Mutating a nanobody against a bacterial DUF5615 domain

The nanobody covered a largely helical patch of a bacterial DUF5615 domain-containing protein. Leucine, valine and phenylalanine side chains made this surface partly hydrophobic, while arginine and lysine added positive charge. Nothing here was measured in the laboratory: all structures and binding effects were computational predictions.

Target sequence: MTIRLYLDEDVRPLLATVLRSRGYDVLTAAEAGRTGEPDLNQLEYAASEGRAFVTHNIRDFQRLAKEYGQQGLRHGGIVFAPQMPFKDLLRLTLRMLSQVGEEAFQDRVEWLTRFHG

Starting nanobody sequence: EVQLQESGGGLVQAGGSLRLSCAASGSIIRLYDMGWYRQAPGKQREVVAVISRDDFTFYVDSVKGRFTISRDNAKNTVYLQMNSLKPEDTAVYYCNVIPPNPRERFEWGKGTLVTVSS

This is the structural model for those sequences.
Amino acid sequence: MTIRLYLDEDVRPLLATVLRSRGYDVLTAAEAGRTGEPDLNQLEYAASEGRAFVTHNIRDFQRLAKEYGQQGLRHGGIVFAPQMPFKDLLRLTLRMLSQVGEEAFQDRVEWLTRFHG
Amino acid sequence: EVQLQESGGGLVQAGGSLRLSCAASGSIIRLYDMGWYRQAPGKQREVVAVISRDDFTFYVDSVKGRFTISRDNAKNTVYLQMNSLKPEDTAVYYCNVIPPNPRERFEWGKGTLVTVSS
Repeated sequence: MTIRLYLDEDVRPLLATVLRSRGYDVLTAAEAGRTGEPDLNQLEYAASEGRAFVTHNIRDFQRLAKEYGQQGLRHGGIVFAPQMPFKDLLRLTLRMLSQVGEEAFQDRVEWLTRFHG
Repeated sequence: EVQLQESGGGLVQAGGSLRLSCAASGSIIRLYDMGWYRQAPGKQREVVAVISRDDFTFYVDSVKGRFTISRDNAKNTVYLQMNSLKPEDTAVYYCNVIPPNPRERFEWGKGTLVTVSS
């Protein structure tokens, strides 16, 4: 199965629109009604939905991912995206979605830039 | 409140062309990601073409190579050039920001009907 995504509120919502038009399952924090919720709540929600969490907020979510691993908690994957032009954000996200399945992505923590080449 | 007015629709034979316009007032559209949507009878409204505020364009596969989205910032207007039209392109066409957001005062217009006969 293809990875399903949950986009943090700092990720441009245009990404969700374009990915959905290509048939991917993408939900944003705004669409879930969770704008402004604490970082832990965002990760917990993405995990409960089996969605990989995409964020530009690398430091806070690296800490939370480490805490999740230490407590034996599971998540659908976490993707760190540096700030980048929208065309690159889209290109790299599409490459990730084409290269890794949902089952294999569980509990992984990845930099989006890993998929550049 | 922002007003979006679609125009340029009509009846056209398959293989023909139309140019749709989306004139905006009450806001400066160059600051937004804009798109054309369409809604065929009994179907959900779907995005077909996007022009981002940094001029990235995107098209769904069913229209790629046939449709071209563009923006004229001086006229505060977005266009959709539709070539090689097919009967399955028949729909009411709408423009809006992406994603649609009533809190940013971009309400849906009435749209413009495009009918493509075989």

Residues are numbered sequentially along each chain, not by an antibody scheme. In the starting model, the binder's D33 (CDR1) and D54 (CDR2) formed salt bridges with R12, in a target loop. The binder's D33, V50 and I98 surrounded target L14, and its framework residue V47 rested against target T17. In CDR2, F56 and F58 lay across the target's helical surface. Each round mutated the best design so far, called the template, and was compared with it. All mutations were in the binder.

1. The variant carrying D33E, F56M and F58L was predicted to bind far more weakly, and it was discarded. In the template, F56 had lain against target F86, K87 and L90, and F58 against V18 and R22. Methionine and leucine kept the hydrophobic character but lacked the broad, flat rings, while glutamate lengthened the acid that reached target R12. The variant could not be placed reliably on the target, so these losses of fit were only possible explanations.

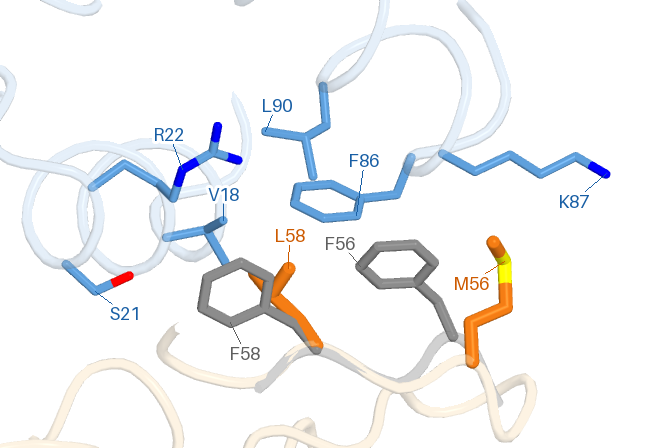
F58L and F56M overlaid on the template's pose near target V18, R22, F86 and L90, with old side chains gray, new ones orange and target residues blue. Dashes in these pictures mark polar contacts in a single prediction; a bond that most other predictions lack is treated as absent in the text.

2. With D33I, S52R and R53K, predicted binding was much weaker, and no trustworthy pose emerged. Isoleucine could not reproduce the salt bridge from D33 to target R12. The small S52 in CDR2 had only grazed target R12 and L14, and arginine added bulk and positive charge there, while lysine preserved the like charge at 53. Electrostatic repulsion was a plausible cause.

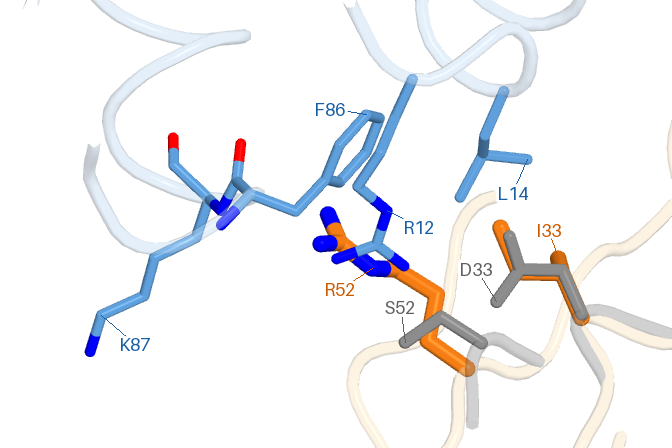
S52R and D33I overlaid on the template's pose near target R12 and L14.

3. Together, S52G, F56G and P99N were computed to be strongly unfavorable. Glycine removed the whole side chain that had covered target F86, K87 and L90, and asparagine replaced the CDR3 proline that had touched target P13. The binding mode became uncertain. Lost hydrophobic surface and more flexible loops could both have contributed.

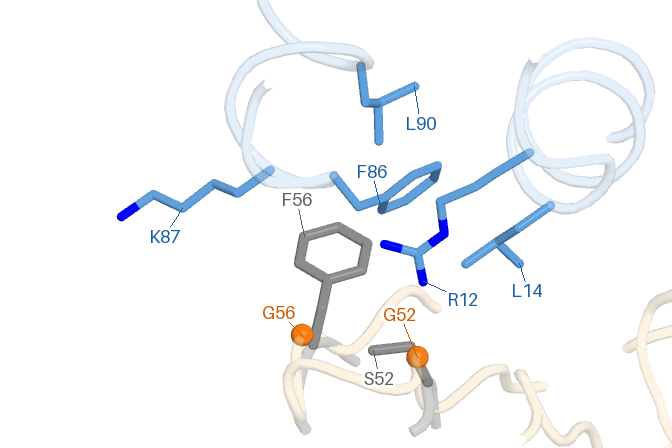
F56G and S52G near target R12, L14, F86, K87 and L90.

4. Combining D33Q, V50Y and D54M gave what was expected to be a far weaker binder, with no dependable placement on the target. The acids that had paired with target R12 became neutral, presumably leaving its charge uncompensated. Tyrosine also needed much more room than V50 had occupied beside target L14, so crowding was another possibility.

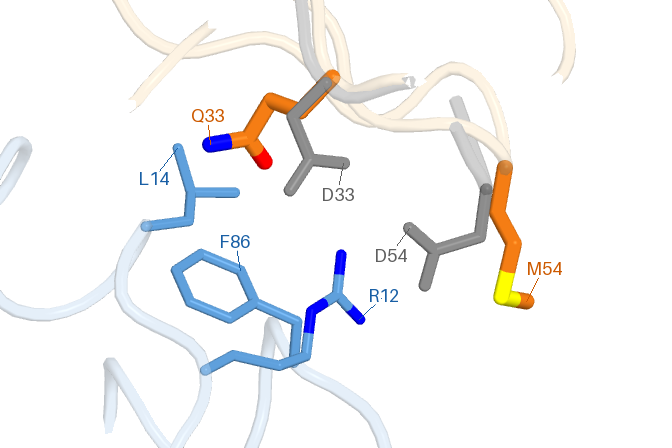
D54M and D33Q overlaid on the template's pose near target R12 and L14.

5. After R53F, F58I and I98V, predicted binding was far weaker. Removing R53 took a positive charge away from target R12, which might have helped on its own. However, isoleucine replaced the ring against target V18 and R22, and valine shortened the CDR3 side chain that met L14 and T17. The pose was too uncertain to show which change mattered.

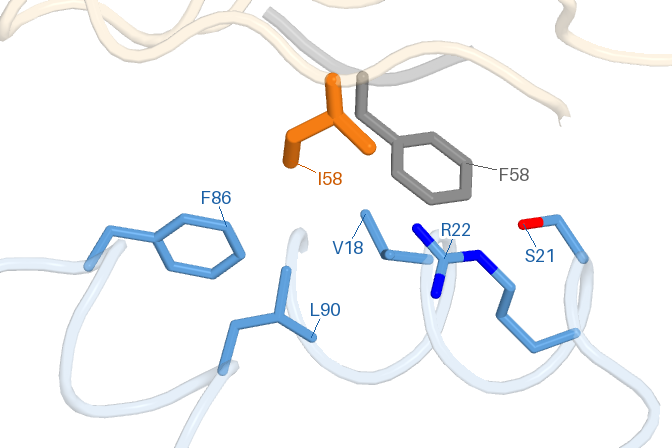
F58I near target V18, S21, R22 and L90.

6. The set F58I, I98V and P99R was also computed to be highly unfavorable, again without a reliable pose. Arginine brought a long, charged side chain to where proline had met target P13. The other mutations were shared with round 5, which cast suspicion on trimming the hydrophobic side chains at 58 and 98, without separating their effects.

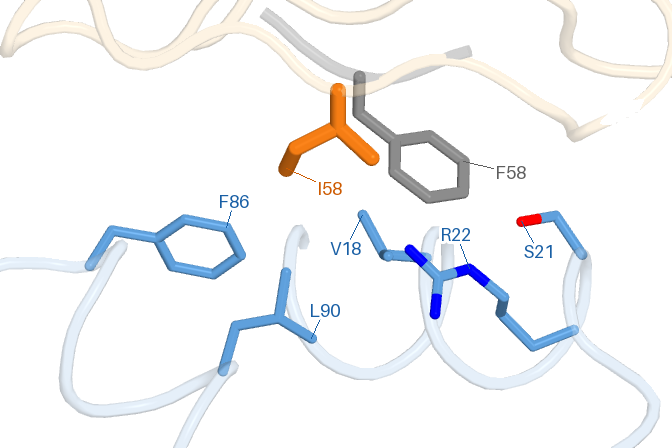
F58I beside target V18, R22, F86 and L90.

7. A design with S52Q, F56L and I98M was predicted to bind much more weakly, so the starting nanobody remained the template. Glutamine added length near target R12, leucine replaced the ring facing F86, and flexible methionine replaced the branched isoleucine against L14. No credible complex was obtained, suggesting that hydrophobicity without the matching shape might not suffice.

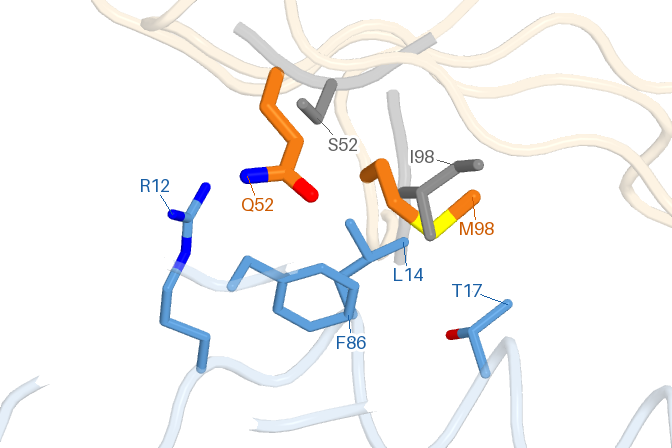
I98M and S52Q near target R12, L14 and T17.

8. With S52D, F58Y and F106Y, predicted binding was stronger, and this variant became the template. Where serine had only brushed the target, D52 formed a salt bridge with R12. Y58 kept an aromatic ring against target V18 and R22 while adding a hydroxyl, and position 106 in CDR3 made no lasting contact before or after. Elsewhere, D54 lost its bridge to target R12, I98 exchanged T17 for P13, and P99 let go of P13. The gain could have come from a better-placed acid, the tyrosines or this rearrangement.

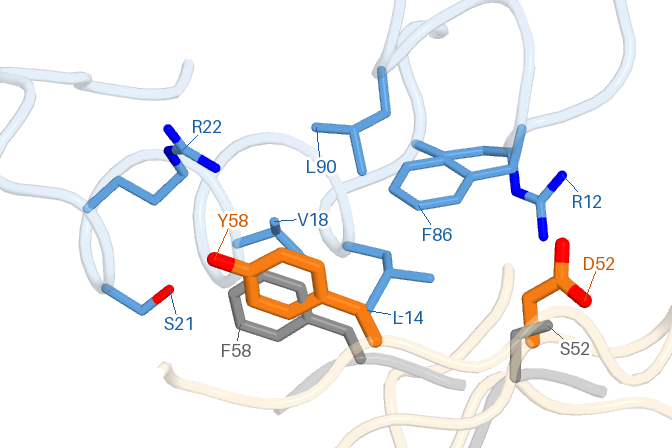
F58Y and S52D near target R12, L14, V18 and R22.

9. Introducing D52S, Y58L and P100V produced what was expected to be a much weaker binder, whose position on the target was unresolved. Serine gave up the new salt bridge to target R12, and leucine removed the ring against V18 and R22. P100, in CDR3, had made no persistent contact. Since the starting design had bound with serine at 52 in the model, the reversion alone seemed an unlikely explanation.

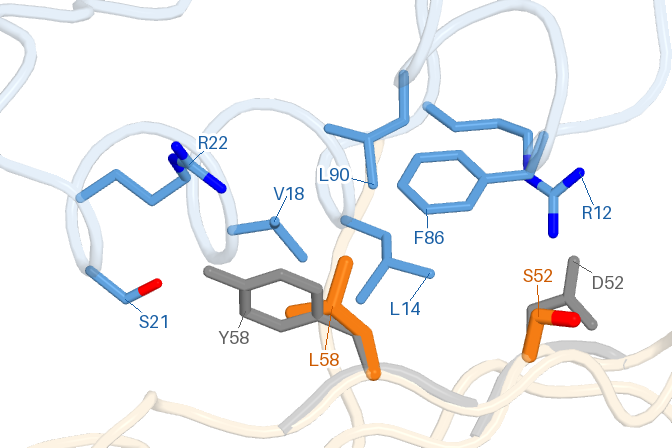
Y58L and D52S overlaid on the template's pose near target R12, V18 and R22.

10. The mutations D52I, Y58I and P102L were computed to be very unfavorable and were dropped. Isoleucines replaced both the acid paired with target R12 and the ring lying on V18 and R22. In CDR3, P102 had nestled against target E9, P13 and A30, and leucine may have altered that loop's shape. The model offered no reliable new contacts to examine.

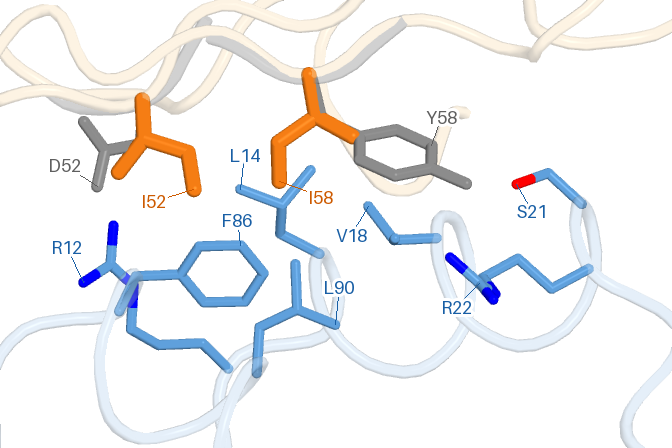
Y58I and D52I overlaid on the template's pose near target R12, V18 and R22.

11. The variant with I28N, D55G and T57A was predicted to bind more tightly and became the template. None of these positions, 28 in CDR1 or 55 and 57 in CDR2, touched the target consistently before or after, and D52 actually lost its salt bridge with target R12. The contacts did not explain the gain. An indirect effect on loop conformation was conceivable, since glycine allows backbone angles that other residues disfavor.

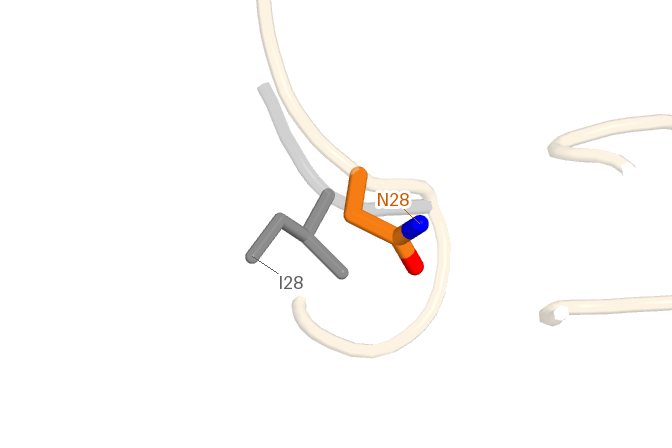
I28N, with no target residue close enough to be drawn.

12. Adding D54E, N101S and E104Q left predicted binding essentially unchanged, and the template was kept. D54 no longer had a stable partner, whereas the longer glutamate reached target R12 and formed a salt bridge. CDR3 positions 101 and 104 stayed out of regular contact. An added ion pair thus did not guarantee a gain, perhaps because charged groups must shed water to pair, or because another mutation offset it.

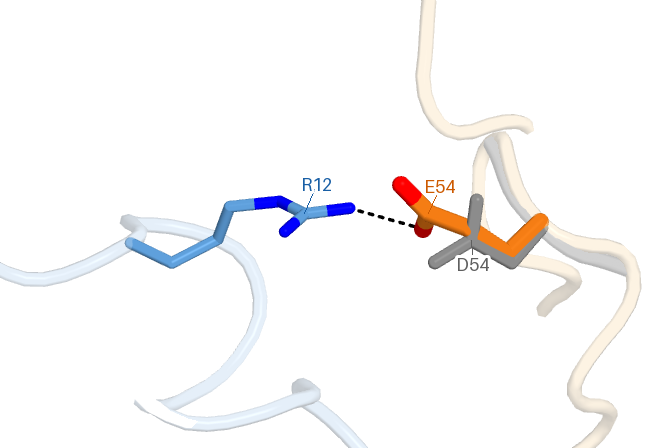
D54E beside target R12.

13. When D54E, P100V and N101S were combined, predicted binding was weaker. This time E54 did not hold target R12, and neither V100 nor S101 engaged the target steadily. The binder's P102 gained a contact with target A30, which did not account for the decline. The reach of E54 apparently depended on the accompanying CDR3 sequence.

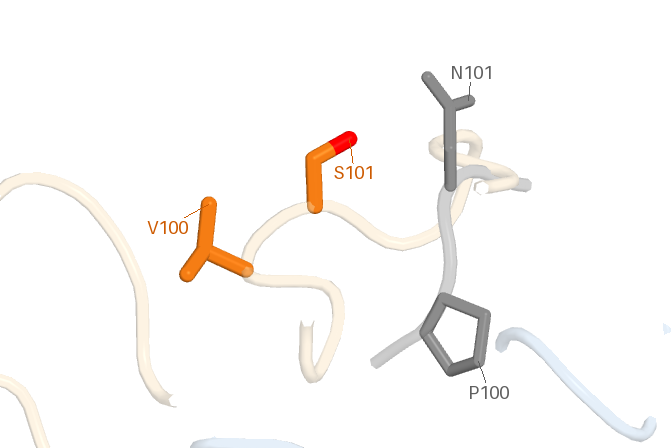
P100V and N101S, with the template overlaid on the new pose and no target residue close enough to be drawn.

14. The combination D52R, R53M and Y58E was computed to be severely unfavorable. Methionine removed a positive charge near target R12, but arginine introduced another at 52, where aspartate had lightly touched R12, L14 and F86. Glutamate replaced a ring that by then contacted target V18, R22 and L90. It might have paired with R22, but probably suited the hydrophobic neighbors poorly, and no convincing pose was found.

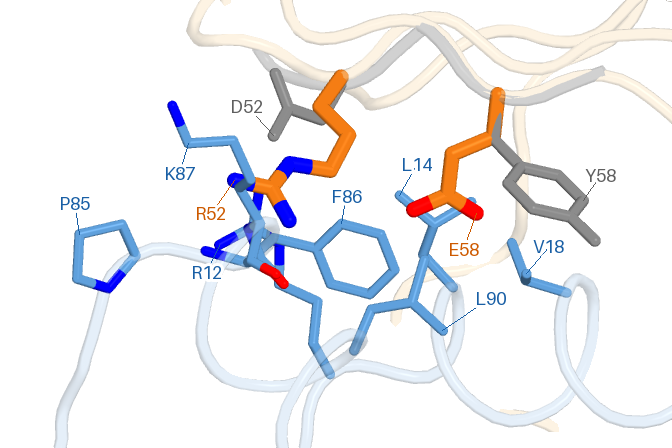
Y58E and D52R overlaid on the template's pose near target R12, V18, F86 and L90.

15. Carrying D52S, Y58F and P100V, the next design was expected to be a weaker binder and was not kept. S52 still skimmed target R12 and L14, F58 retained V18 and R22 but lost L90, and V100 made no sustained contact. Round 9 had the same residues at 52 and 100, but leucine at 58, and lost its pose altogether. The milder result here supported a need for a ring at 58, although the templates differed.

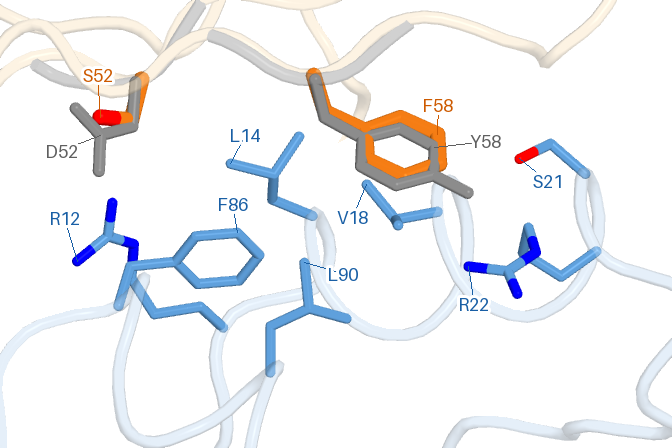
Y58F and D52S near target R12, V18, R22 and L90.

16. With D54E, P100V and E104Q, the nanobody was predicted to bind more tightly, and the mutations were kept. E54 formed a salt bridge with target R12, and V100 settled against that same arginine, where neither D54 nor P100 had held steady contact. The binder's R53 no longer sat close to R12, presumably easing repulsion, and position 104 remained uninvolved. Each mutation had appeared earlier without a gain, so the benefit seemed to depend on the combination, or on retaining N101, which rounds 12 and 13 had replaced.

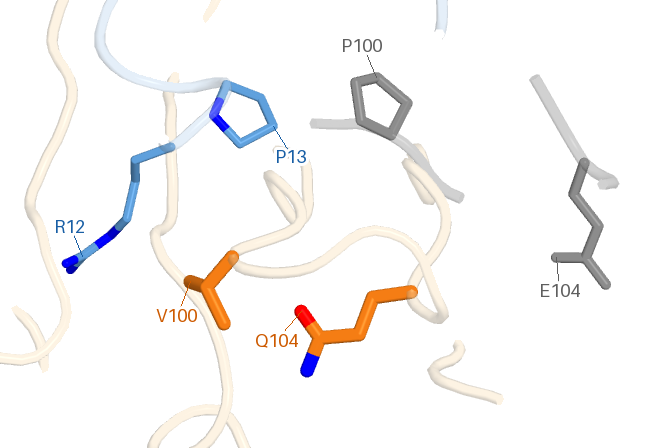
P100V and E104Q near target R12 and P13, with the template overlaid on the new pose.

The design from round 16 was the best overall, carrying the mutations from rounds 8, 11 and 16. It was predicted to bind far more tightly than the starting nanobody, with a confidently modelled interface.

Final nanobody sequence: EVQLQESGGGLVQAGGSLRLSCAASGSNIRLYDMGWYRQAPGKQREVVAVIDREGFAYYVDSVKGRFTISRDNAKNTVYLQMNSLKPEDTAVYYCNVIPVNPRQRYEWGKGTLVTVSS

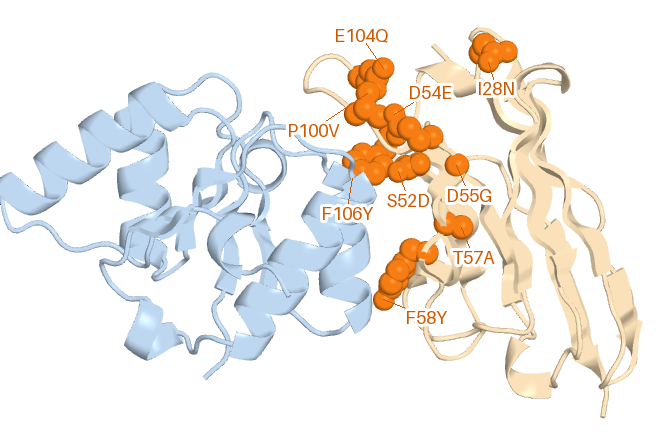
The final complex, with the target pale blue, the binder pale orange and side chains that differ from the start shown as orange spheres.

The predictions favored acidic side chains around target R12, supplied by the binder's D33 and E54, with V100 alongside. They favored compact hydrophobic residues against the neighboring helix: V50 and I98 at target L14, and V47 at T17 and S21. Aromatic rings suited the broader helical surface, with F56 against target F86, K87 and L90, and Y58 against V18 and R22. The binder's P102 completed the interface at target E9, and the best designs kept aspartate at 52 even after its salt bridge disappeared.

The changes to avoid were those that accompanied large predicted losses: non-aromatic residues at binder positions 56 or 58, replacement of D33 or I98, and arginine or other larger side chains at 52. Because mutations always came in groups, these preferences were inferred from patterns across rounds, and none was established for a single residue.